A binder for this site on a Tir chaperone protein (CesT) family protein from Succinivibrio faces a mixed chemical surface. The target's strands expose leucine, isoleucine, valine and phenylalanine side chains, along with backbone groups available for hydrogen bonding, while aspartates and glutamates lie among and around them. The problem is to cover such a surface while compensating for the water that its polar groups give up.

Target sequence: MSLFASIIKELSELMELNIEVDANDSCLLEFGSLIITLQYRQAEDDIAIFSVVTDPEKISTLSESVLRAALCLSYNGTGTGMNFIGLLNENLVLTNYIPVEGITAEELLQRIYTFSQSAQNVHDSLIVMSNPNLKNKSSANSVSENDLDPMNFMSV

Starting design, a 66-residue minibinder: SELREALRRAGGDDLSDEEIERIEELQEVVPALEIGAQFNLSAKMVKAVEEVSRERYPERFAVIDQ

Predicted complex (target, then binder):
Amino acid sequence: MSLFASIIKELSELMELNIEVDANDSCLLEFGSLIITLQYRQAEDDIAIFSVVTDPEKISTLSESVLRAALCLSYNGTGTGMNFIGLLNENLVLTNYIPVEGITAEELLQRIYTFSQSAQNVHDSLIVMSNPNLKNKSSANSVSENDLDPMNFMSV
Amino acid sequence: SELREALRRAGGDDLSDEEIERIEELQEVVPALEIGAQFNLSAKMVKAVEEVSRERYPERFAVIDQ
């Protein structure tokens, strides 16, 4: 059993799930509509964690507005949860790397959960920020209750 | 096959039978995103490959409650 397979076995026990490690030392975790991949990288001795954050049913093309949203989220790292947004073909991918040295299954689980929350946030934010109708709703979600109604902004 | 039909619905009419067979072989051990990079698949086609993989190899996908 590889070191990676051993770590994933412990992770599986913590999560009370069966997590299959394939022949390439990778795992697929499904968080709602997102697939999060763990890929052990032997030369780097780390786990690449990544997920496609664009849903082709909601974002049919990588328009300028989608790409601008991705860049806005990437500014200073807070919009991506300190993860990288990259482009691979027609897909925006959120990625990070988790060093294996000294990691426990509990630490890996926390990193996976934190990554999944960031991936979900990026996925949702790309949809809202790239769609004019949803931009108005996103503003309302981040604005205090003091801005009770979009009609209060009609002065501009 | 299910993959061929799914790829056709996603706009992959120009994939040869040989390419489809190779994608089927890779689905067992390669994530759909990487298959998409190798075969220059659109986002819809990558999603289609992923959905077929989920149906064909469900044990590979660990479903997490949120």
């Amino acid at each position: 059993m590889s070191l990676f397979a051993s770590i994933i076995k412990e992770l599986s026990e913590l999560m009370e799930l069966n997590i299959e490690v394939d022949a390439n030392d990778s795992c697929l975790l499904e968080f709602g509509s997102l697939i999060i991949t763990l890929q052990y990288r032997q030369a780097e001795d780390d786990i690449a964690i990544f997920s496609v954050v664009t849903d082709p049913e909601k974002i049919s093309t990588l328009s300028e507005s989608v790409l601008r949203a991705a860049l806005c989220l990437s500014y200073n790292g807070t919009g991506t949860g300190m993860n990288f947004i990259g482009l691979l073909n027609e897909n925006l991918v959120l990625t990070n790397y988790i060093p294996v040295e000294g990691i426990t299954a509990e630490e890996l689980l926390q990193r996976i959960y934190t990554f999944s929350q960031s991936a979900q946030n990026v996925h949702d934010s790309l949809i809202v920020m790239s769609n004019p109708n949803l931009k108005n709703k996103s503003s309302a979600n981040s604005v205090s209750e003091n801005d009770l109604d979009p009609m209060n902004f009609m002065s501009v | 096959s299910e993959l061929r039909e799914a790829l056709r619905r996603a706009g992959g009419d120009d994939l040869s039978d040989e390419e489809i067979e190779r994608i089927e072989e890779l689905q067992e051990v390669v994530p759909a995103l990487e298959i998409g990079a190798q075969f220059n698949l659109s986002a819809k086609m990558v999603k289609a490959v992923e959905e077929v993989s989920r149906e064909r190899y469900p044990e590979r996908f660990a479903v997490i409650d949120q």

All structures are predicted, and the effect of each edit is inferred from the computed interface rather than measured. Each candidate is made from, and compared with, the best design so far, called the reference. Residues belong to the binder unless identified as the target's.

## Candidate 1: Val29Ile and Leu33Trp

Val29Ile alters a loop residue whose backbone hydrogen-bonds to target Asn24. Leu33Trp, in helix 3, enlarges a side chain nestled among target Phe50, Val52, Leu88, Asn91 and Val93. The candidate ranks far lower. No reliable pose emerges, but an indole may be too bulky for the space leucine occupies.

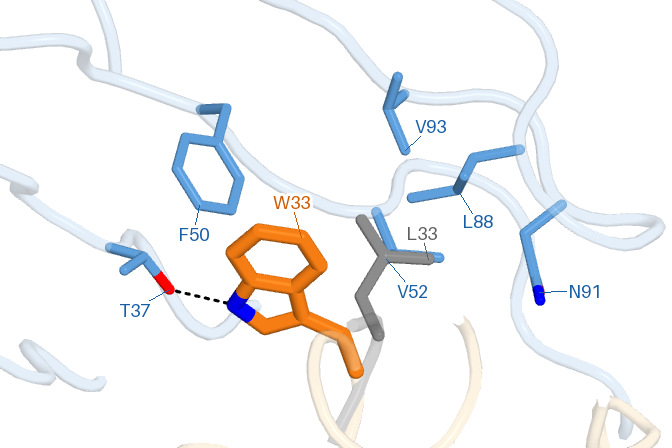
Leu33Trp near target Phe50, Val52, Leu88 and Val93, with the old side chain gray, the new one orange and target residues blue. Dashes in these pictures mark polar contacts in a single prediction; the text follows the consensus of the predictions, so the two can differ.

## Candidate 2: Arg54Leu and Arg60His

Arg54, in helix 4, forms a salt bridge with target Glu30, while loop residue Arg60 pairs with target Asp22 and leans on target Leu28. Replacing them with leucine and histidine is computed to be unfavorable. The binder's placement becomes uncertain, plausibly because two positive charges are withdrawn from an acidic surface.

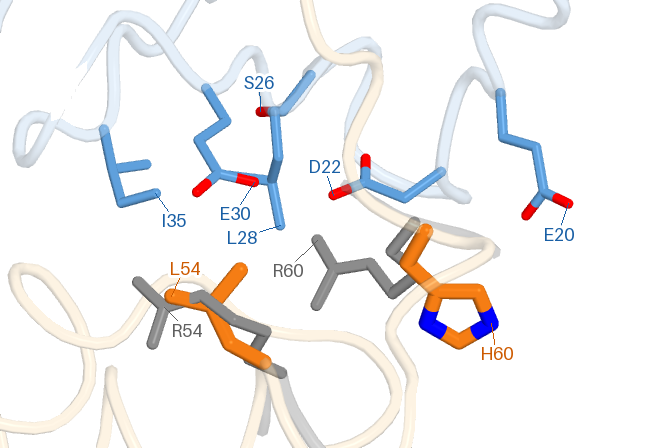
Arg54Leu and Arg60His with target Asp22, Leu28 and Glu30.

## Candidate 3: Leu41Phe and Ile64Glu

Both edits fall in loops. Leu41 only grazes target Asn89, whereas Ile64 contacts target Met15, Leu17, Glu30 and Phe31 and hydrogen-bonds to that glutamate, backbone to backbone. The result is a large predicted loss, with no dependable pose. A carboxylate in largely nonpolar surroundings is the likelier cause, although the phenylalanine may contribute.

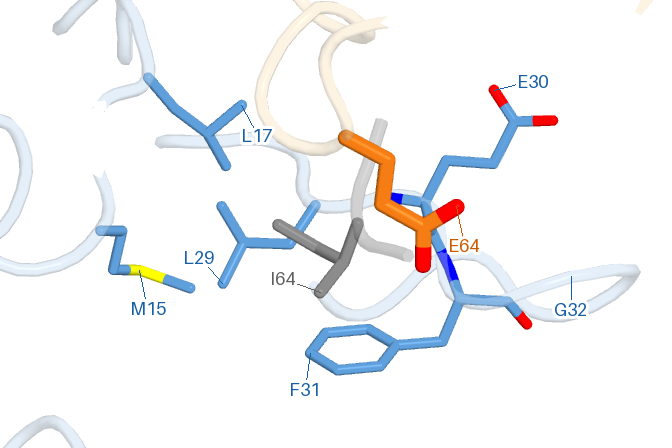
Ile64Glu, overlaid on the reference pose, with target Met15, Leu17 and Phe31.

## Candidate 4: Ala43Arg and Glu50Gln

In helix 4, Ala43Arg lengthens a residue touching target Glu90, and Glu50Gln neutralizes one resting on target Ile35. This candidate ranks higher and becomes the reference.

Arg43 hydrogen-bonds to the backbone of target Thr54 and Ile59 and lies against target Pro56, Glu90 and Asn91. Gln50 stays on target Ile35. Elsewhere, Lys47 gains a salt bridge to target Asp55, Glu51 approaches the like-charged target Glu57, and Val29 loses its hydrogen bond. The arginine's contacts are conspicuous, but the benefit could equally come from glutamine, since an amide is cheaper to desolvate than a carboxylate.

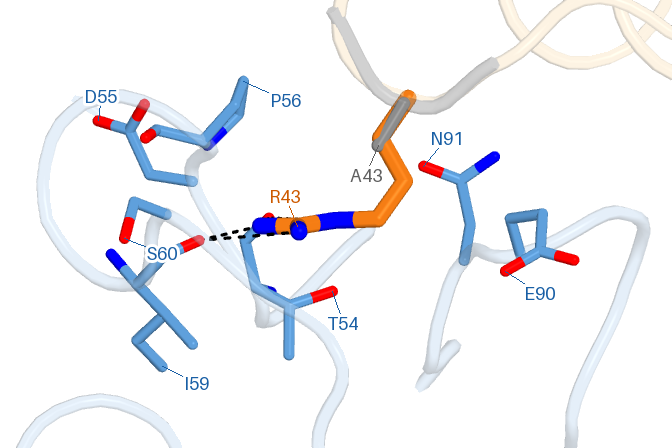
Ala43Arg with target Thr54, Pro56, Ile59 and Glu90.

## Candidate 5: Ile64Lys

Ile64Lys puts a positive charge on a residue that now touches target Met15, Phe31 and Tyr113. The edit is predicted to be strongly deleterious, and the complex cannot be modelled with confidence. However acidic the target is overall, this patch appears to call for a hydrocarbon side chain.

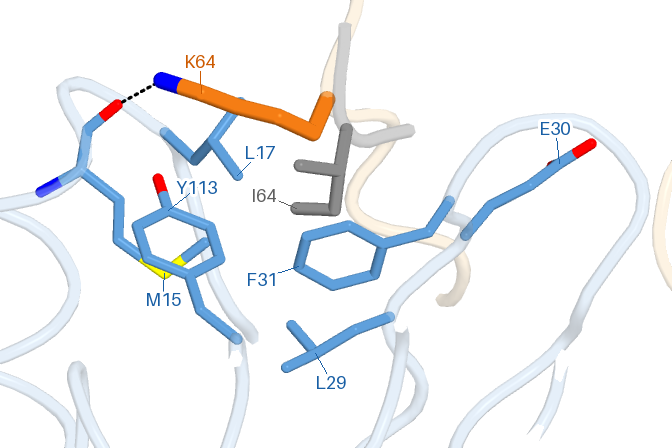
Ile64Lys with target Met15, Phe31 and Tyr113.

## Candidate 6: Val29Thr and Asp65Pro

These edits change two loop residues at the margins: Val29 brushes target Asp22 and Asn24, and Asp65 scarcely reaches target Tyr113. The pair is computed to be favorable, and both edits are carried forward.

Thr29 remains as peripheral as the valine, but the Pro65 backbone accepts a hydrogen bond from target Tyr113, and Gln66 settles against target Gly32. Proline restricts backbone rotation and may hold the tail in a suitable shape, though the threonine's share is unknown.

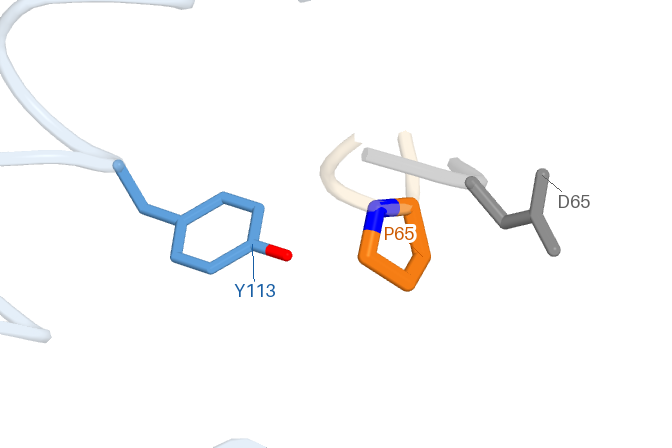
Asp65Pro with target Tyr113.

## Candidate 7: Pro31Asp and Gln50Asp

Aspartate replaces both loop residue Pro31, which lies on target Leu28, and Gln50, which lies on target Ile35. The candidate is a much poorer predicted binder and has no well-defined pose. Each edit brings negative charge to a nonpolar contact on an acidic target, so either could be responsible.

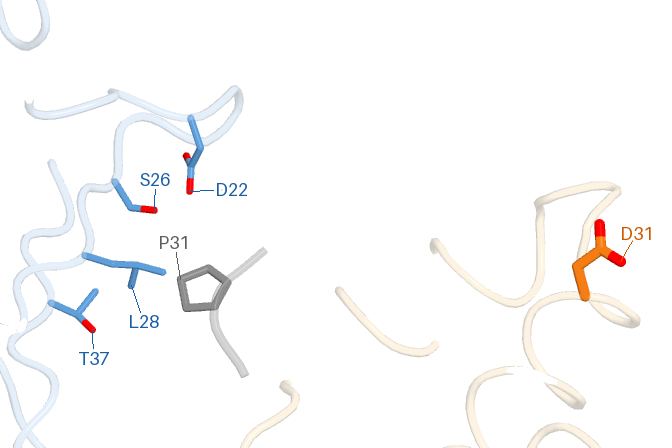
Pro31Asp, overlaid on the reference pose, with target Asp22 and Leu28.

## Candidate 8: Glu51Asp and Pro65Asn

Glu51Asp shortens the helix 4 acid near target Glu57, and Pro65Asn replaces the residue whose backbone bonds to target Tyr113. A predicted loss follows. Asp51 remains near the same negative charge, while Asn65 finds no stable partner. The Lys47 bridge to target Asp55 and the Gln66 contact with target Gly32 also disappear. A looser tail may be part of the explanation.

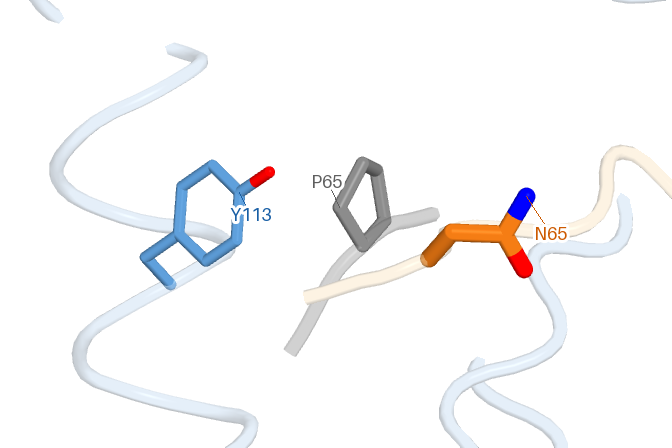
Pro65Asn with target Tyr113.

## Candidate 9: Glu34Asp and Ala62Lys

Glu34Asp trims a helix 3 residue that skims target Gln39 and Phe50. Ala62Lys falls in the binder's strand, where alanine touches target Ile19 and pairs with the backbone of target Leu28 and Glu30. The candidate ranks lower.

Asp34 has no lasting contact. Lys62 keeps the strand pairing and adds a hydrogen bond to the backbone of target Asn18, but Lys47 loses a salt bridge to target Glu57. A long side chain may be awkward at position 62, although its effect is not isolated.

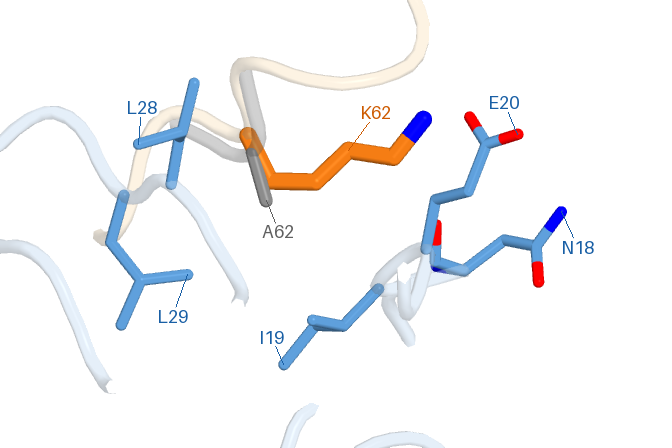
Ala62Lys with target Asn18, Ile19 and Leu28.

## Candidate 10: Gln50Val and Glu51Pro

These edits alter neighbors in helix 4, Gln50 against target Ile35 and Glu51 near target Glu57. Together they are computed to be highly unfavorable, leaving no trustworthy pose. Proline lacks the amide hydrogen needed within a helix, and beta-branched valine is a weak helix former, so the helix itself may suffer.

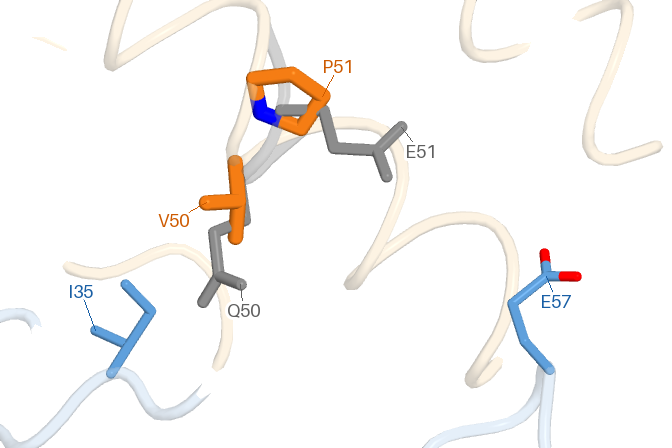
Gln50Val and Glu51Pro with target Ile35 and Glu57.

## Candidate 11: Pro31Asn and Gln50Glu

Pro31Asn removes the ring resting on target Leu28, and Gln50Glu restores the original acid beside target Ile35. The candidate ranks far lower, and its placement is unresolved. This fits a preference for glutamine over an acid at position 50, but the loss of Pro31 could also explain it, as in candidate 7.

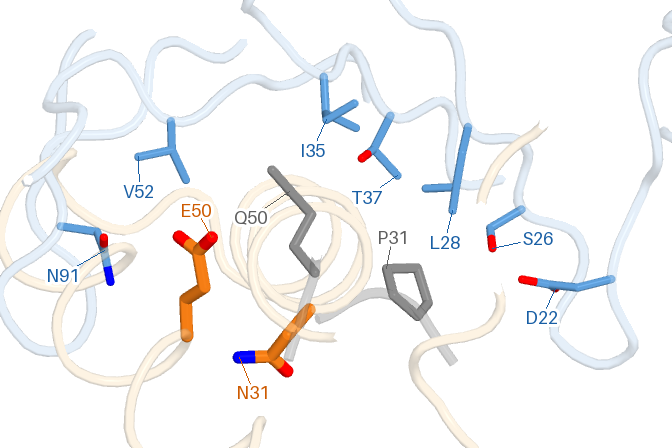
Pro31Asn and Gln50Glu, overlaid on the reference pose, with target Leu28 and Ile35.

## Candidate 12: Arg43Lys and Phe61Tyr

Arg43Lys changes a residue that bonds to the backbone of target Thr54, Ile59 and Ser60 and touches target Pro56, Leu62, Glu90 and Asn91. Phe61Tyr adds a hydroxyl to the strand residue covering target Leu28 and Ile35. The predicted loss is large.

Lys43 retains only target Ile59, Ser60 and Glu90 as partners, while Tyr61 keeps the phenylalanine's contacts. The cost may lie in a partly buried hydroxyl or in a poorer fit of lysine, and the two cannot be separated.

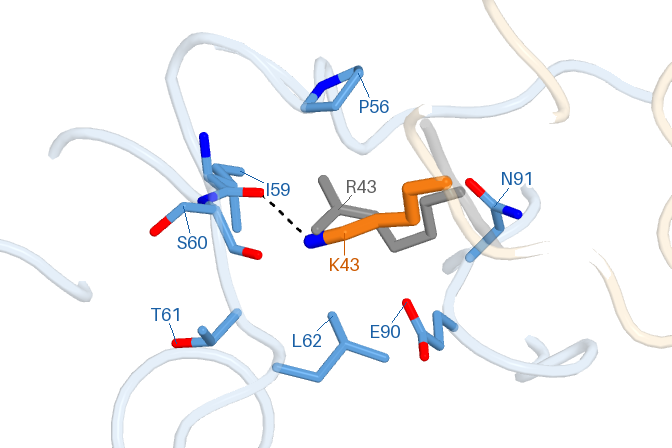
Arg43Lys with target Pro56, Ile59, Ser60 and Glu90.

## Candidate 13: Ile64Asn

Ile64Asn places a neutral amide where isoleucine meets target Met15, Leu29, Phe31 and Tyr113. This is a far poorer predicted binder. Asn64 keeps the backbone bond to target Glu30 but packs against target Phe31 alone. Pro65 loses its hydrogen bond, and Gln66 leaves target Phe31 and Gly32. The isoleucine thus seems to anchor the whole tail.

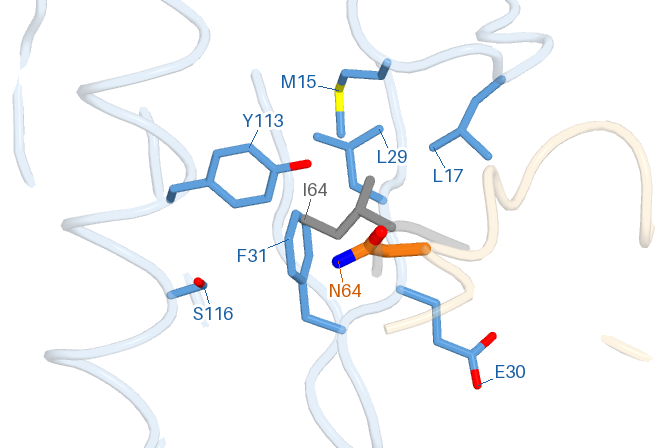
Ile64Asn with target Met15, Leu29, Phe31 and Tyr113.

## Candidate 14: Pro65Arg

Pro65Arg changes only the residue whose backbone engages target Tyr113. It is predicted to be deleterious. Arg65 makes no persistent contact, Ile64 shifts from target Leu29 toward target Glu30, Gln66 leaves target Gly32, and Lys47 loses its bridge to target Glu57. The tail responds much as it does to asparagine, which supports a conformational role for proline.

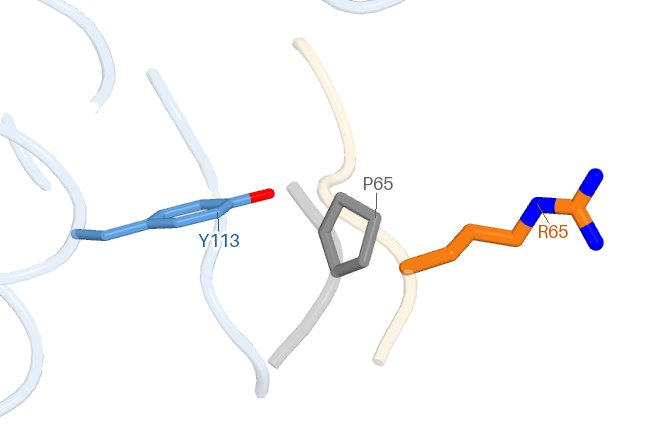
Pro65Arg with target Tyr113.

## Candidate 15: Arg60Thr and Ala62Glu

Arg60Thr replaces the partner of target Asp22, and Ala62Glu changes the strand residue beside target Ile19. The combination is computed to be strongly unfavorable. The binder adopts a different pose, with Thr60 on target Ala23 and the Glu62 backbone paired with target Val21 instead of target Leu28 and Glu30. Losing a cation while adding a larger, acidic side chain probably destabilizes the original pairing.

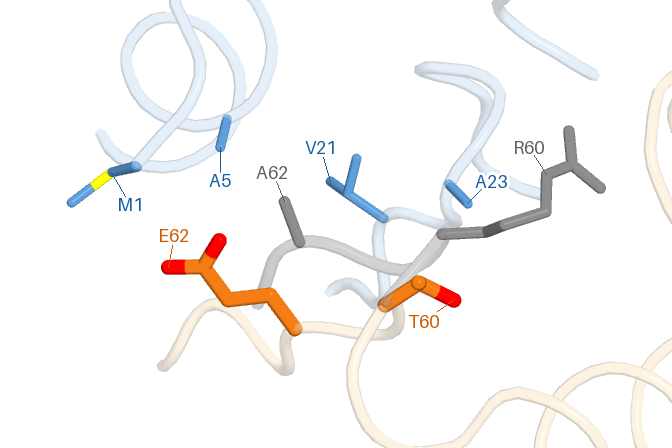
Arg60Thr and Ala62Glu, with the reference binder overlaid on the candidate's pose, near target Val21 and Ala23.

## Candidate 16: Glu21Ala and Arg43Ala

Glu21Ala affects a helix 2 residue with no regular target contact. Arg43Ala removes the side chain bonded to target Thr54, Ile59 and Ser60. The pair is predicted to be neutral, and the reference stands. Ala43 touches only target Pro56 and Glu90. Unless the edits offset each other, the arginine's hydrogen bonds bring little net benefit, which points toward Glu50Gln as the useful edit in candidate 4.

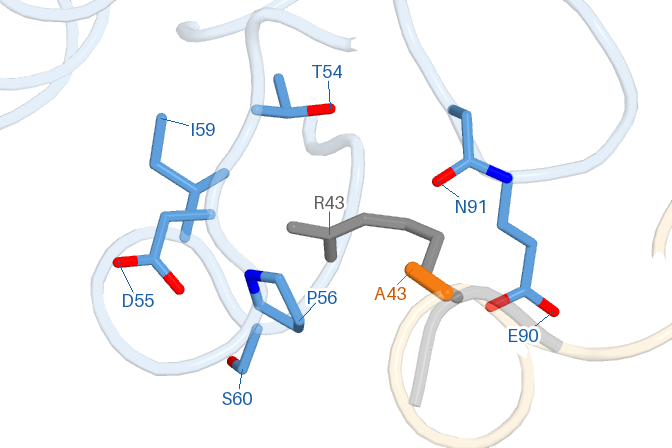
Arg43Ala with target Thr54, Pro56, Ile59 and Glu90.

## Candidate 17: Ala62Leu

Ala62Leu adds nonpolar bulk to the strand residue touching target Ile19. The candidate ranks far lower. Leu62 keeps both that contact and the backbone pairing, so the contacts do not explain the result. Together with the lysine and glutamate candidates, it suggests that there is little room beyond a methyl group.

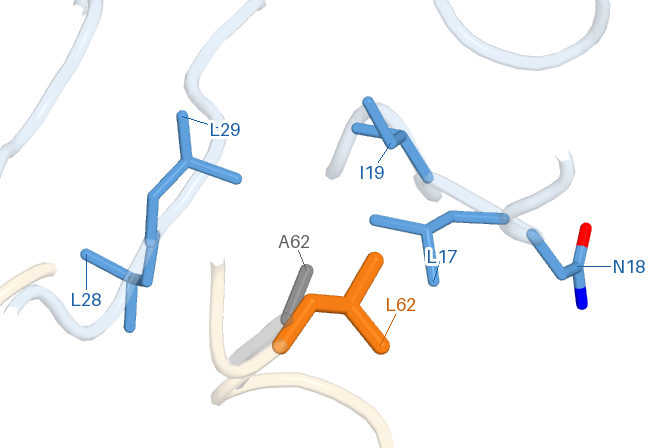
Ala62Leu with target Leu17, Ile19 and Leu28.

## Candidate 18: Glu34His

Glu34His exchanges the acid at the fringe of target Gln39 and Phe50 for an imidazole. The edit is predicted to be beneficial and joins the reference. His34 now packs against target Phe50, although Pro31 loses contact with target Leu28. A largely neutral aromatic ring probably suits the phenyl group better than a carboxylate does.

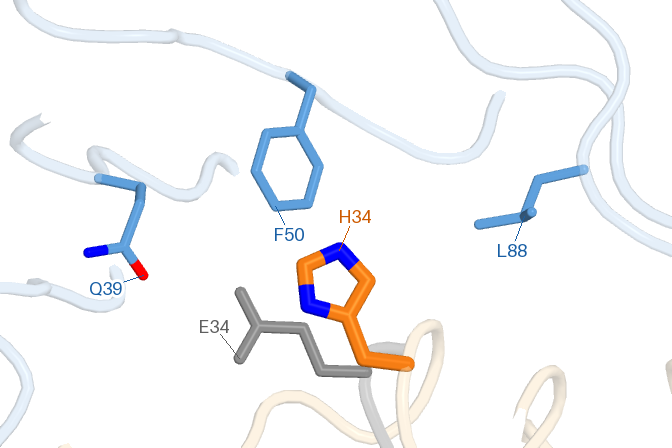
Glu34His with target Gln39, Phe50 and Leu88.

## Candidate 19: Glu28Lys and Arg43Ala

Glu28Lys reverses a charge in helix 2 that has no stable target partner, while Arg43Ala again removes the side chain bonded to target Thr54, Ile59 and Ser60. This candidate is a better predicted binder, and both edits are kept.

Lys28 likewise has no stable partner. Ala43 touches target Pro56 and bonds through its backbone to target Glu90. Lys44 also reaches target Pro56 and Gln66 hydrogen-bonds to target Gln120, while Leu41 loses a backbone bond to target Asn89. Since Arg43Ala is part of a neutral pair in candidate 16, the gain may reflect long-range electrostatics between Lys28 and the acidic target, though neither edit is tested alone.

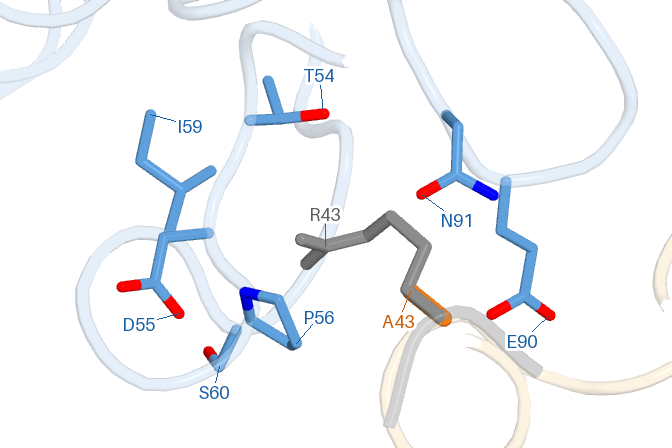
Arg43Ala with target Pro56, Ser60 and Glu90.

## What the target asks of a binder

Candidate 19 is the best design overall, ranking far higher than the start, with a confidently predicted interface. It carries Glu28Lys, Val29Thr, Glu34His, Glu50Gln and Asp65Pro.

Final sequence: SELREALRRAGGDDLSDEEIERIEELQKTVPALHIGAQFNLSAKMVKAVQEVSRERYPERFAVIPQ

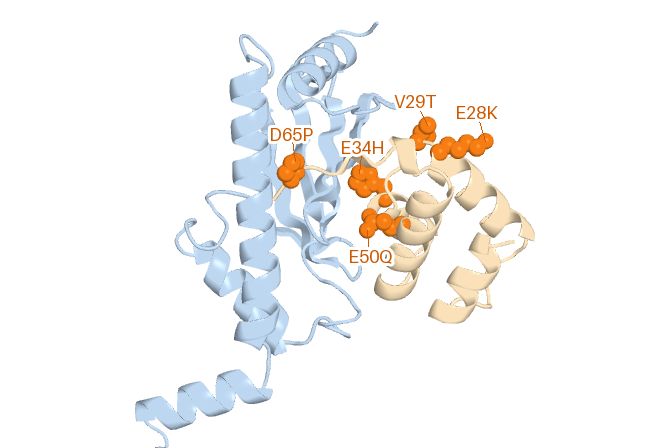
The final complex, with the target pale blue, the binder pale orange and side chains that differ from the start as orange spheres.

The predictions favor a short strand paired with the backbone of target Leu28 and Glu30, with a small alanine at position 62, followed by a hydrophobic isoleucine at 64 and a rigid proline at 65. Single edits support each of these choices, as well as histidine at 34 against target Phe50.

Paired edits argue less firmly for leucine at 33 in the target's hydrophobic patch, proline at 31, and phenylalanine at 61 with neutral glutamine at 50 over target Ile35. Around these, the favored design answers the target's acids with cations: Lys47 meets target Asp55 and Glu57, Arg54 meets target Glu30, and Arg60 meets target Asp22. Alanine suffices at 43, despite the richer contacts of arginine.

The predictions disfavor polar or charged side chains at 64, bulk at 62 and flexible replacements at 65. More tentatively, they also count against a large ring at 33, acids at 31 or 50, proline within helix 4 and removal of the salt-bridging arginines.